The target is a DUF4177 domain-containing protein from Kibdelosporangium, and the binder is an antibody Fv.

Target sequence: MTGYEFGMVTWSISRDKGTVNLAGTAERLCRGGVSDIVEVLTGLGHEGWDVAACTTGRDYLIWTMRRQL

Starting design: VH: EVQLQQPGPVLVKPGASVRMSCKASGYTYTKYLMNWVKQSHGKSLEWIGIIRFRNGKTKYNQKFKGKATLTVDTSSSTAYMELNSLTSEDSAVYYCTRWAAMYILGEEETYWGQGTSVTVSS VL: DVVLTQTPLSLPVNIGDQASISCKSTKSLSYLGTSNDLDWYLQKPGQSPQLLIYLASNRASGVPDRFSGSGSGTDFTLKISRVEAEDLGVYYCFQDETPYTFGSGTKLEIK

The site spans target strands and loops around T10–T19 and A26–G32, the loop residue Y60, and a helical surface carrying S35, D36, E39 and V40. It offers basic side chains (R15, K17, R28, R31), acidic ones (D16, E27, D36, E39) and backbone available for hydrogen bonding.

Antibody residues are marked HC (heavy chain) or LC (light chain), and unmarked residues belong to the target. Numbering runs sequentially along each chain. All structures and binding outcomes here are computed, not measured.

## Step 1: LC position 31

Problem: What does removing a hydroxyl with LC Y31→F do to the starting design?

Solution: It is predicted to be advantageous, and this becomes the current lead. The tyrosine rests against S12 and hydrogen-bonds to the K17 backbone. Phenylalanine gives up that bond but contacts R15, K17 and Y60 as well as S12, suggesting that broader packing is worth more here.

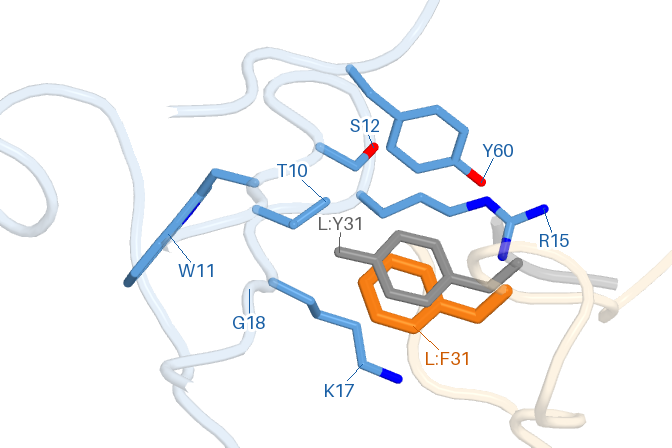
LC Y31→F, with the old side chain gray, the new one orange, and target residues including S12, R15, K17 and Y60 blue. Only one of the repeated predictions is pictured each time, with dashes for its possible hydrogen bonds; the discussion ignores those that don't recur across predictions.

## Step 2: Smaller side chains

Problem: How does the current lead respond to HC M102→V with LC T98→S?

Solution: The pair is predicted to be tolerated, but is not kept. Valine still meets R28 and C30, as methionine does. The threonine only grazes D16, so serine's lack of steady contact probably costs little.

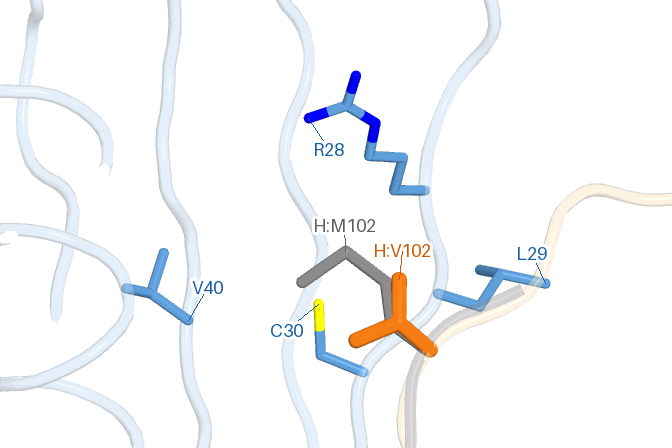
HC M102→V beside R28, L29, C30 and V40.

## Step 3: HC position 103

Problem: What happens when HC Y103→F removes another hydroxyl?

Solution: The predicted loss is large. Tyrosine lies against L29 and pairs with its backbone, whereas phenylalanine meets R28 and V40 in a shifted pose. HC M102 also loses R28 and C30. The hydroxyl may help position the loop, although the contacts do not show how.

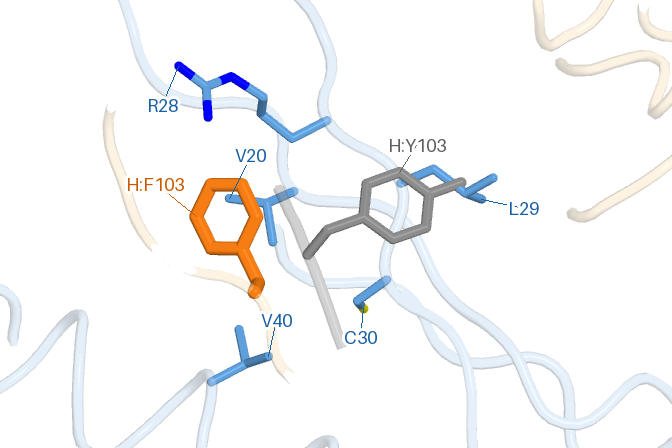
HC Y103→F near R28, L29 and V40, with the old binder laid onto the new pose.

## Step 4: CDR-H3 and CDR-L1

Problem: What if HC Y103→F comes with HC L105→F, LC L32→S and LC D37→N?

Solution: This design is far inferior by the score. The pose moves, the backbone bond to L29 disappears, and HC M102 and HC I104 lose their packing. LC N37 offers a hydrogen bond to K17 in place of salt bridges to R15 and K17. LC S32 retains T10 and Y60, while HC F105 only brushes E47. The pattern resembles step 3, but blame cannot be apportioned.

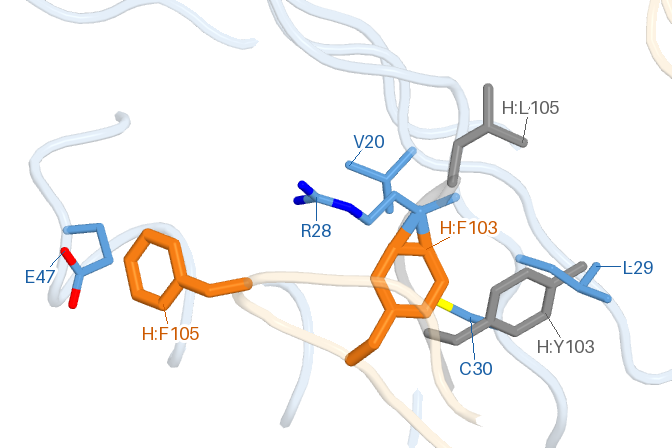
HC Y103→F and HC L105→F near R28, L29, C30 and E47, with the old binder laid onto the new pose.

## Step 5: LC position 97

Problem: What comes of trading an acid for a ring with LC E97→Y?

Solution: The modelled interaction is about unchanged, and the current lead stays. Tyrosine keeps glutamate's packing against R15 but cannot form its salt bridge. LC D96 picks up a bridge to R15, which may compensate.

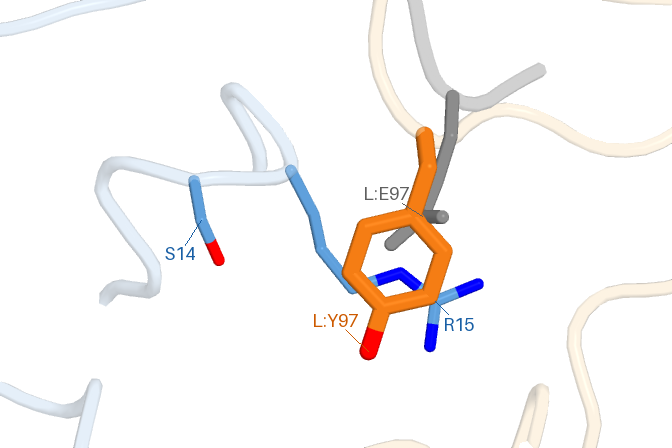
LC E97→Y beside S14 and R15.

## Step 6: HC position 104

Problem: How does the larger side chain of HC I104→W fare?

Solution: It is predicted to be severely damaging. Isoleucine sits against A26, but tryptophan finds no steady partner. The pose changes, removing the HC A101 backbone bond to R31 and the HC M102 contacts with R28 and C30. The ring is probably too bulky for the original arrangement.

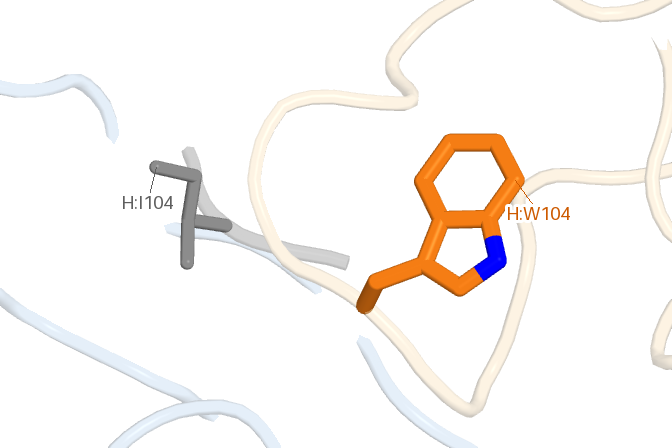
HC I104→W, with the old binder laid onto the new pose.

## Step 7: Moving charges

Problem: What follows from combining HC R52→I, HC W99→R, HC Y103→R and LC S30→N?

Solution: The result is a large predicted loss. In the current lead, these positions bridge to D36, pack against R31, pair with L29 and hydrogen-bond to R15, respectively. The mutant cannot be placed reliably, so its contacts are unknown. New arginines near R31 could be repelled, but that is conjecture.

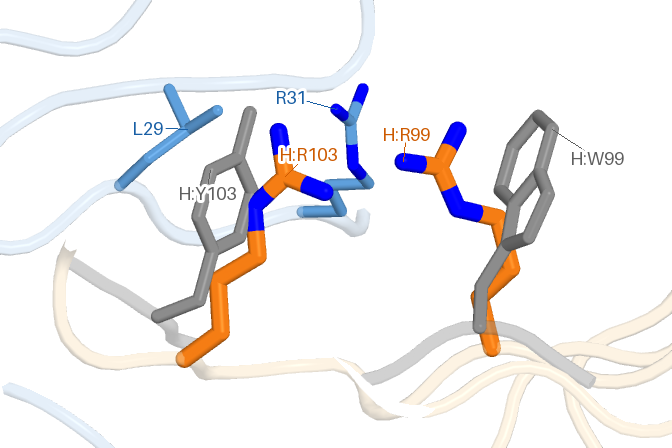
HC Y103→R and HC W99→R with L29 and R31.

## Step 8: HC positions 54 and 104

Problem: Where does HC R54→G with HC I104→L leave the design?

Solution: The modelled interaction gets weaker. Glycine forfeits arginine's packing and salt bridge with E39, although HC K31 gains a bridge there. Leucine keeps A26 and adds R28. Either the missing arginine or leucine's different branching could be responsible.

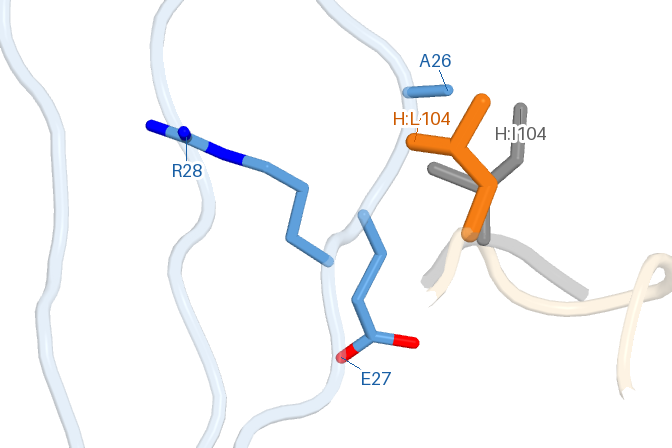
HC I104→L beside A26, E27 and R28.

## Step 9: Polar LC positions

Problem: What is the effect of LC S30→T with LC D96→Q?

Solution: The design is about level by the score, and neither mutation is kept. Glutamine replaces the salt bridge to K17 with a hydrogen bond, which appears to suffice. Threonine loses serine's backbone bond to R15 and only skims R15 and Y60.

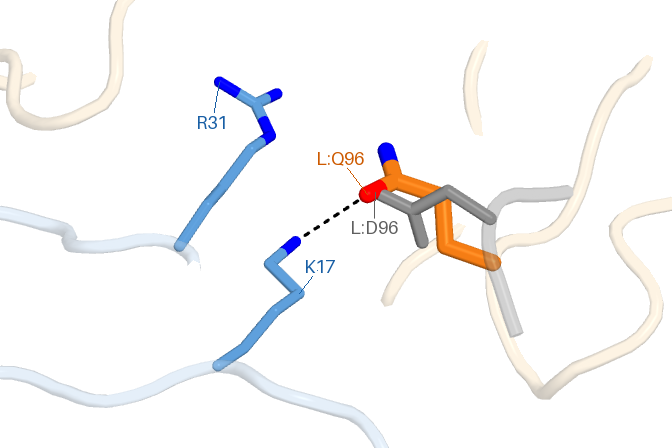
LC D96→Q with K17 and R31.

## Step 10: A different ring

Problem: How does HC Y103→W compare with the current lead?

Solution: The modelled interaction gets much weaker. Tryptophan settles against R28 and C30 in an altered pose, without tyrosine's backbone bond to L29, and HC I104 leaves A26. Together with step 3, this suggests that aromatic character alone is insufficient here.

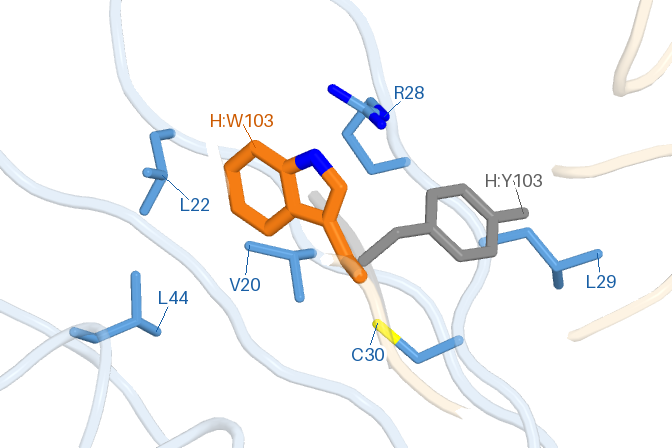
HC Y103→W near R28, L29 and C30, with the old binder laid onto the new pose.

## Step 11: Across four loops

Problem: What do HC L33→F, HC A100→P, LC D37→E and LC E97→F do together?

Solution: They give a predicted gain, and all enter the current lead. HC F33 reaches R31 and D36, where leucine has no steady contact. HC P100 turns alanine's glancing contact with R31 into a backbone hydrogen bond, perhaps by stiffening the loop. LC E37 keeps the bridge to K17, and LC F97 lies against R15 and K17, though both positions give up bridges to R15. Elsewhere, HC R52 gains E39, HC K57 gains S35 and HC M102 gains V40. Added packing plausibly helps, but no single mutation can be credited.

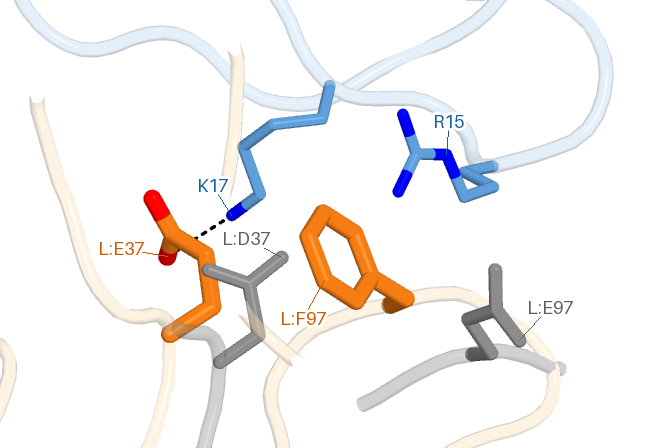
LC E97→F and LC D37→E beside R15 and K17.

## Step 12: Glycine and glutamine

Problem: How does this new lead take HC I104→G with LC Y100→Q?

Solution: The pair is predicted to be damaging. Isoleucine now packs against A26 and R28, while glycine makes only faint contact with E27, R28 and L29. LC Q100 loses tyrosine's light touch on R31, and LC T98 loses its backbone pairing with R15. New contacts, including an HC E107 bridge to R28, apparently do not make up the difference.

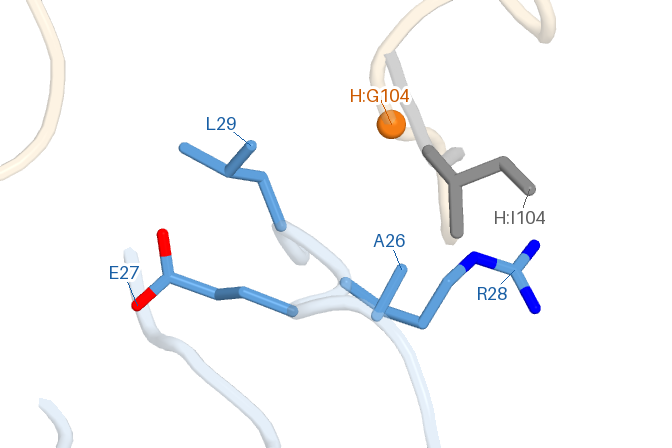
HC I104→G beside A26, E27, R28 and L29.

## Step 13: Branched side chains

Problem: What results from HC W99→V with HC L105→I?

Solution: The modelled interaction gets stronger, and both mutations are carried forward. Valine contacts R31 as tryptophan does, and isoleucine, like leucine, hardly reaches L29. LC T98 gains a hydrogen bond to the R15 backbone, but the contacts at the mutated positions do not explain the gain.

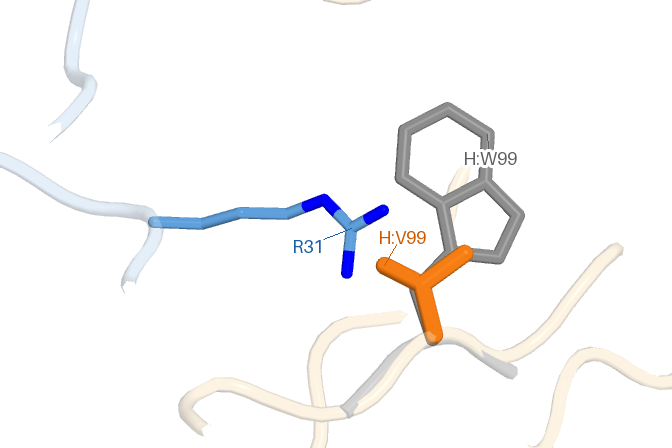
HC W99→V beside R31.

## Step 14: Both CDR3 loops

Problem: Does HC A101→F with LC T98→P change the picture?

Solution: There is no clear predicted gain or loss, so the current lead stands. Phenylalanine retains the backbone bond to R31 and adds packing against D36, E39 and V40. Proline, lacking both an amide hydrogen and a hydroxyl, touches R15 and D16 without threonine's hydrogen bonds. The effects may cancel.

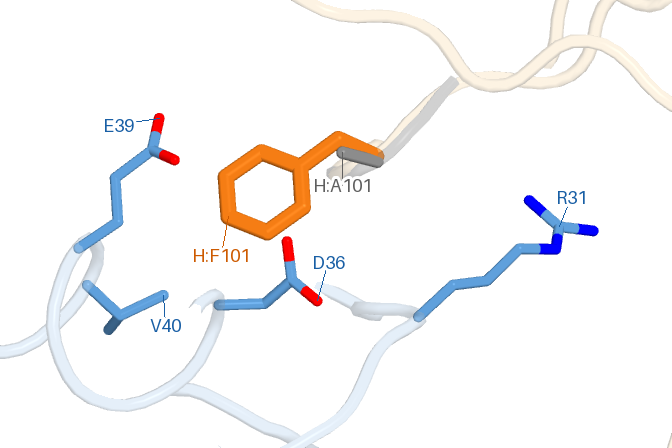
HC A101→F with R31, D36, E39 and V40.

## Step 15: HC position 54

Problem: What does exchanging basic residues with HC R54→K do?

Solution: It is predicted to be tolerated, without displacing the current lead. Lysine reproduces arginine's packing and salt bridge with E39, suggesting that either long, positive side chain serves.

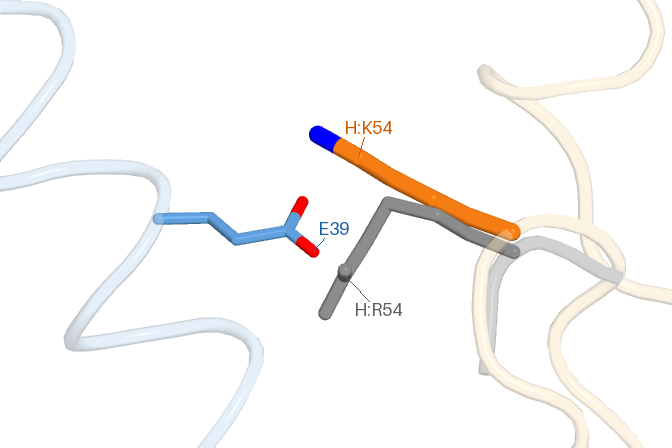
HC R54→K beside E39.

## Step 16: Across three loops

Problem: What is the net effect of HC K57→R, HC M102→I, HC I104→T and LC T98→P?

Solution: The design is roughly equal by the score and is not adopted. Arginine adds a hydrogen bond to the existing S35 contact. HC I102 keeps R28 and C30 but loses V40, while HC T104 keeps R28 but loses A26. Proline again gives up the hydrogen bonds to R15 and D16. Enough packing seems to survive along the strand.

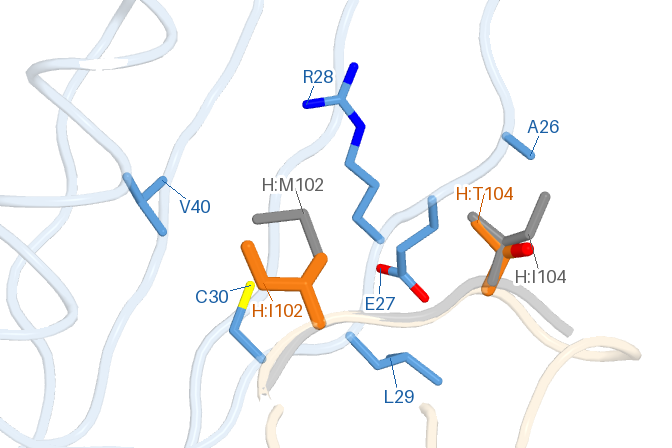
HC M102→I and HC I104→T near A26, R28, C30 and V40.

## What the target wants

The best design is the one from step 13, far superior to the start by the score and with a confidently predicted interface. It carries HC L33→F, HC W99→V, HC A100→P, HC L105→I, LC Y31→F, LC D37→E and LC E97→F.

Final design: VH: EVQLQQPGPVLVKPGASVRMSCKASGYTYTKYFMNWVKQSHGKSLEWIGIIRFRNGKTKYNQKFKGKATLTVDTSSSTAYMELNSLTSEDSAVYYCTRVPAMYIIGEEETYWGQGTSVTVSS VL: DVVLTQTPLSLPVNIGDQASISCKSTKSLSFLGTSNELDWYLQKPGQSPQLLIYLASNRASGVPDRFSGSGSGTDFTLKISRVEAEDLGVYYCFQDFTPYTFGSGTKLEIK

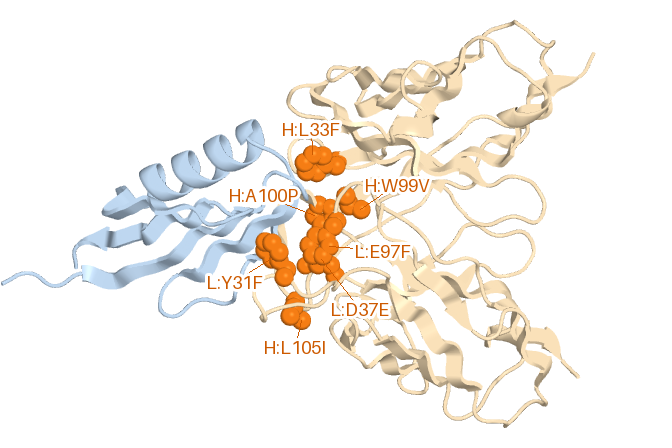
The final complex, with the target pale blue, the binder pale orange, and side chains that differ from the start as orange spheres.

The predictions favor a CDR-H3 that bonds to the target strand through its backbone, with HC P100 and HC A101 engaging R31 and HC Y103 engaging L29. HC 102 accepts methionine, valine or isoleucine against R28 and C30. HC 104 appears to suit a modest, beta-branched side chain such as isoleucine or threonine. Around R31, the favored design places hydrophobic HC F33 and HC V99 alongside acidic HC E108.

On the flanks, the predictions favor complementary charge and packing. Basic HC R52, HC R54 and HC K59 face the acids D36, E39 and D16, while LC E37 and LC D96 meet K17. LC F31 spreads over S12, K17 and Y60, LC F97 covers R15 and K17, and LC T98 hydrogen-bonds to R15 and D16.

They argue most clearly against replacing HC Y103, even with another aromatic residue, and against tryptophan at HC 104. Glycine at HC 54 or HC 104 and added arginines near R31 also look unfavorable, although that evidence comes only from combined mutations.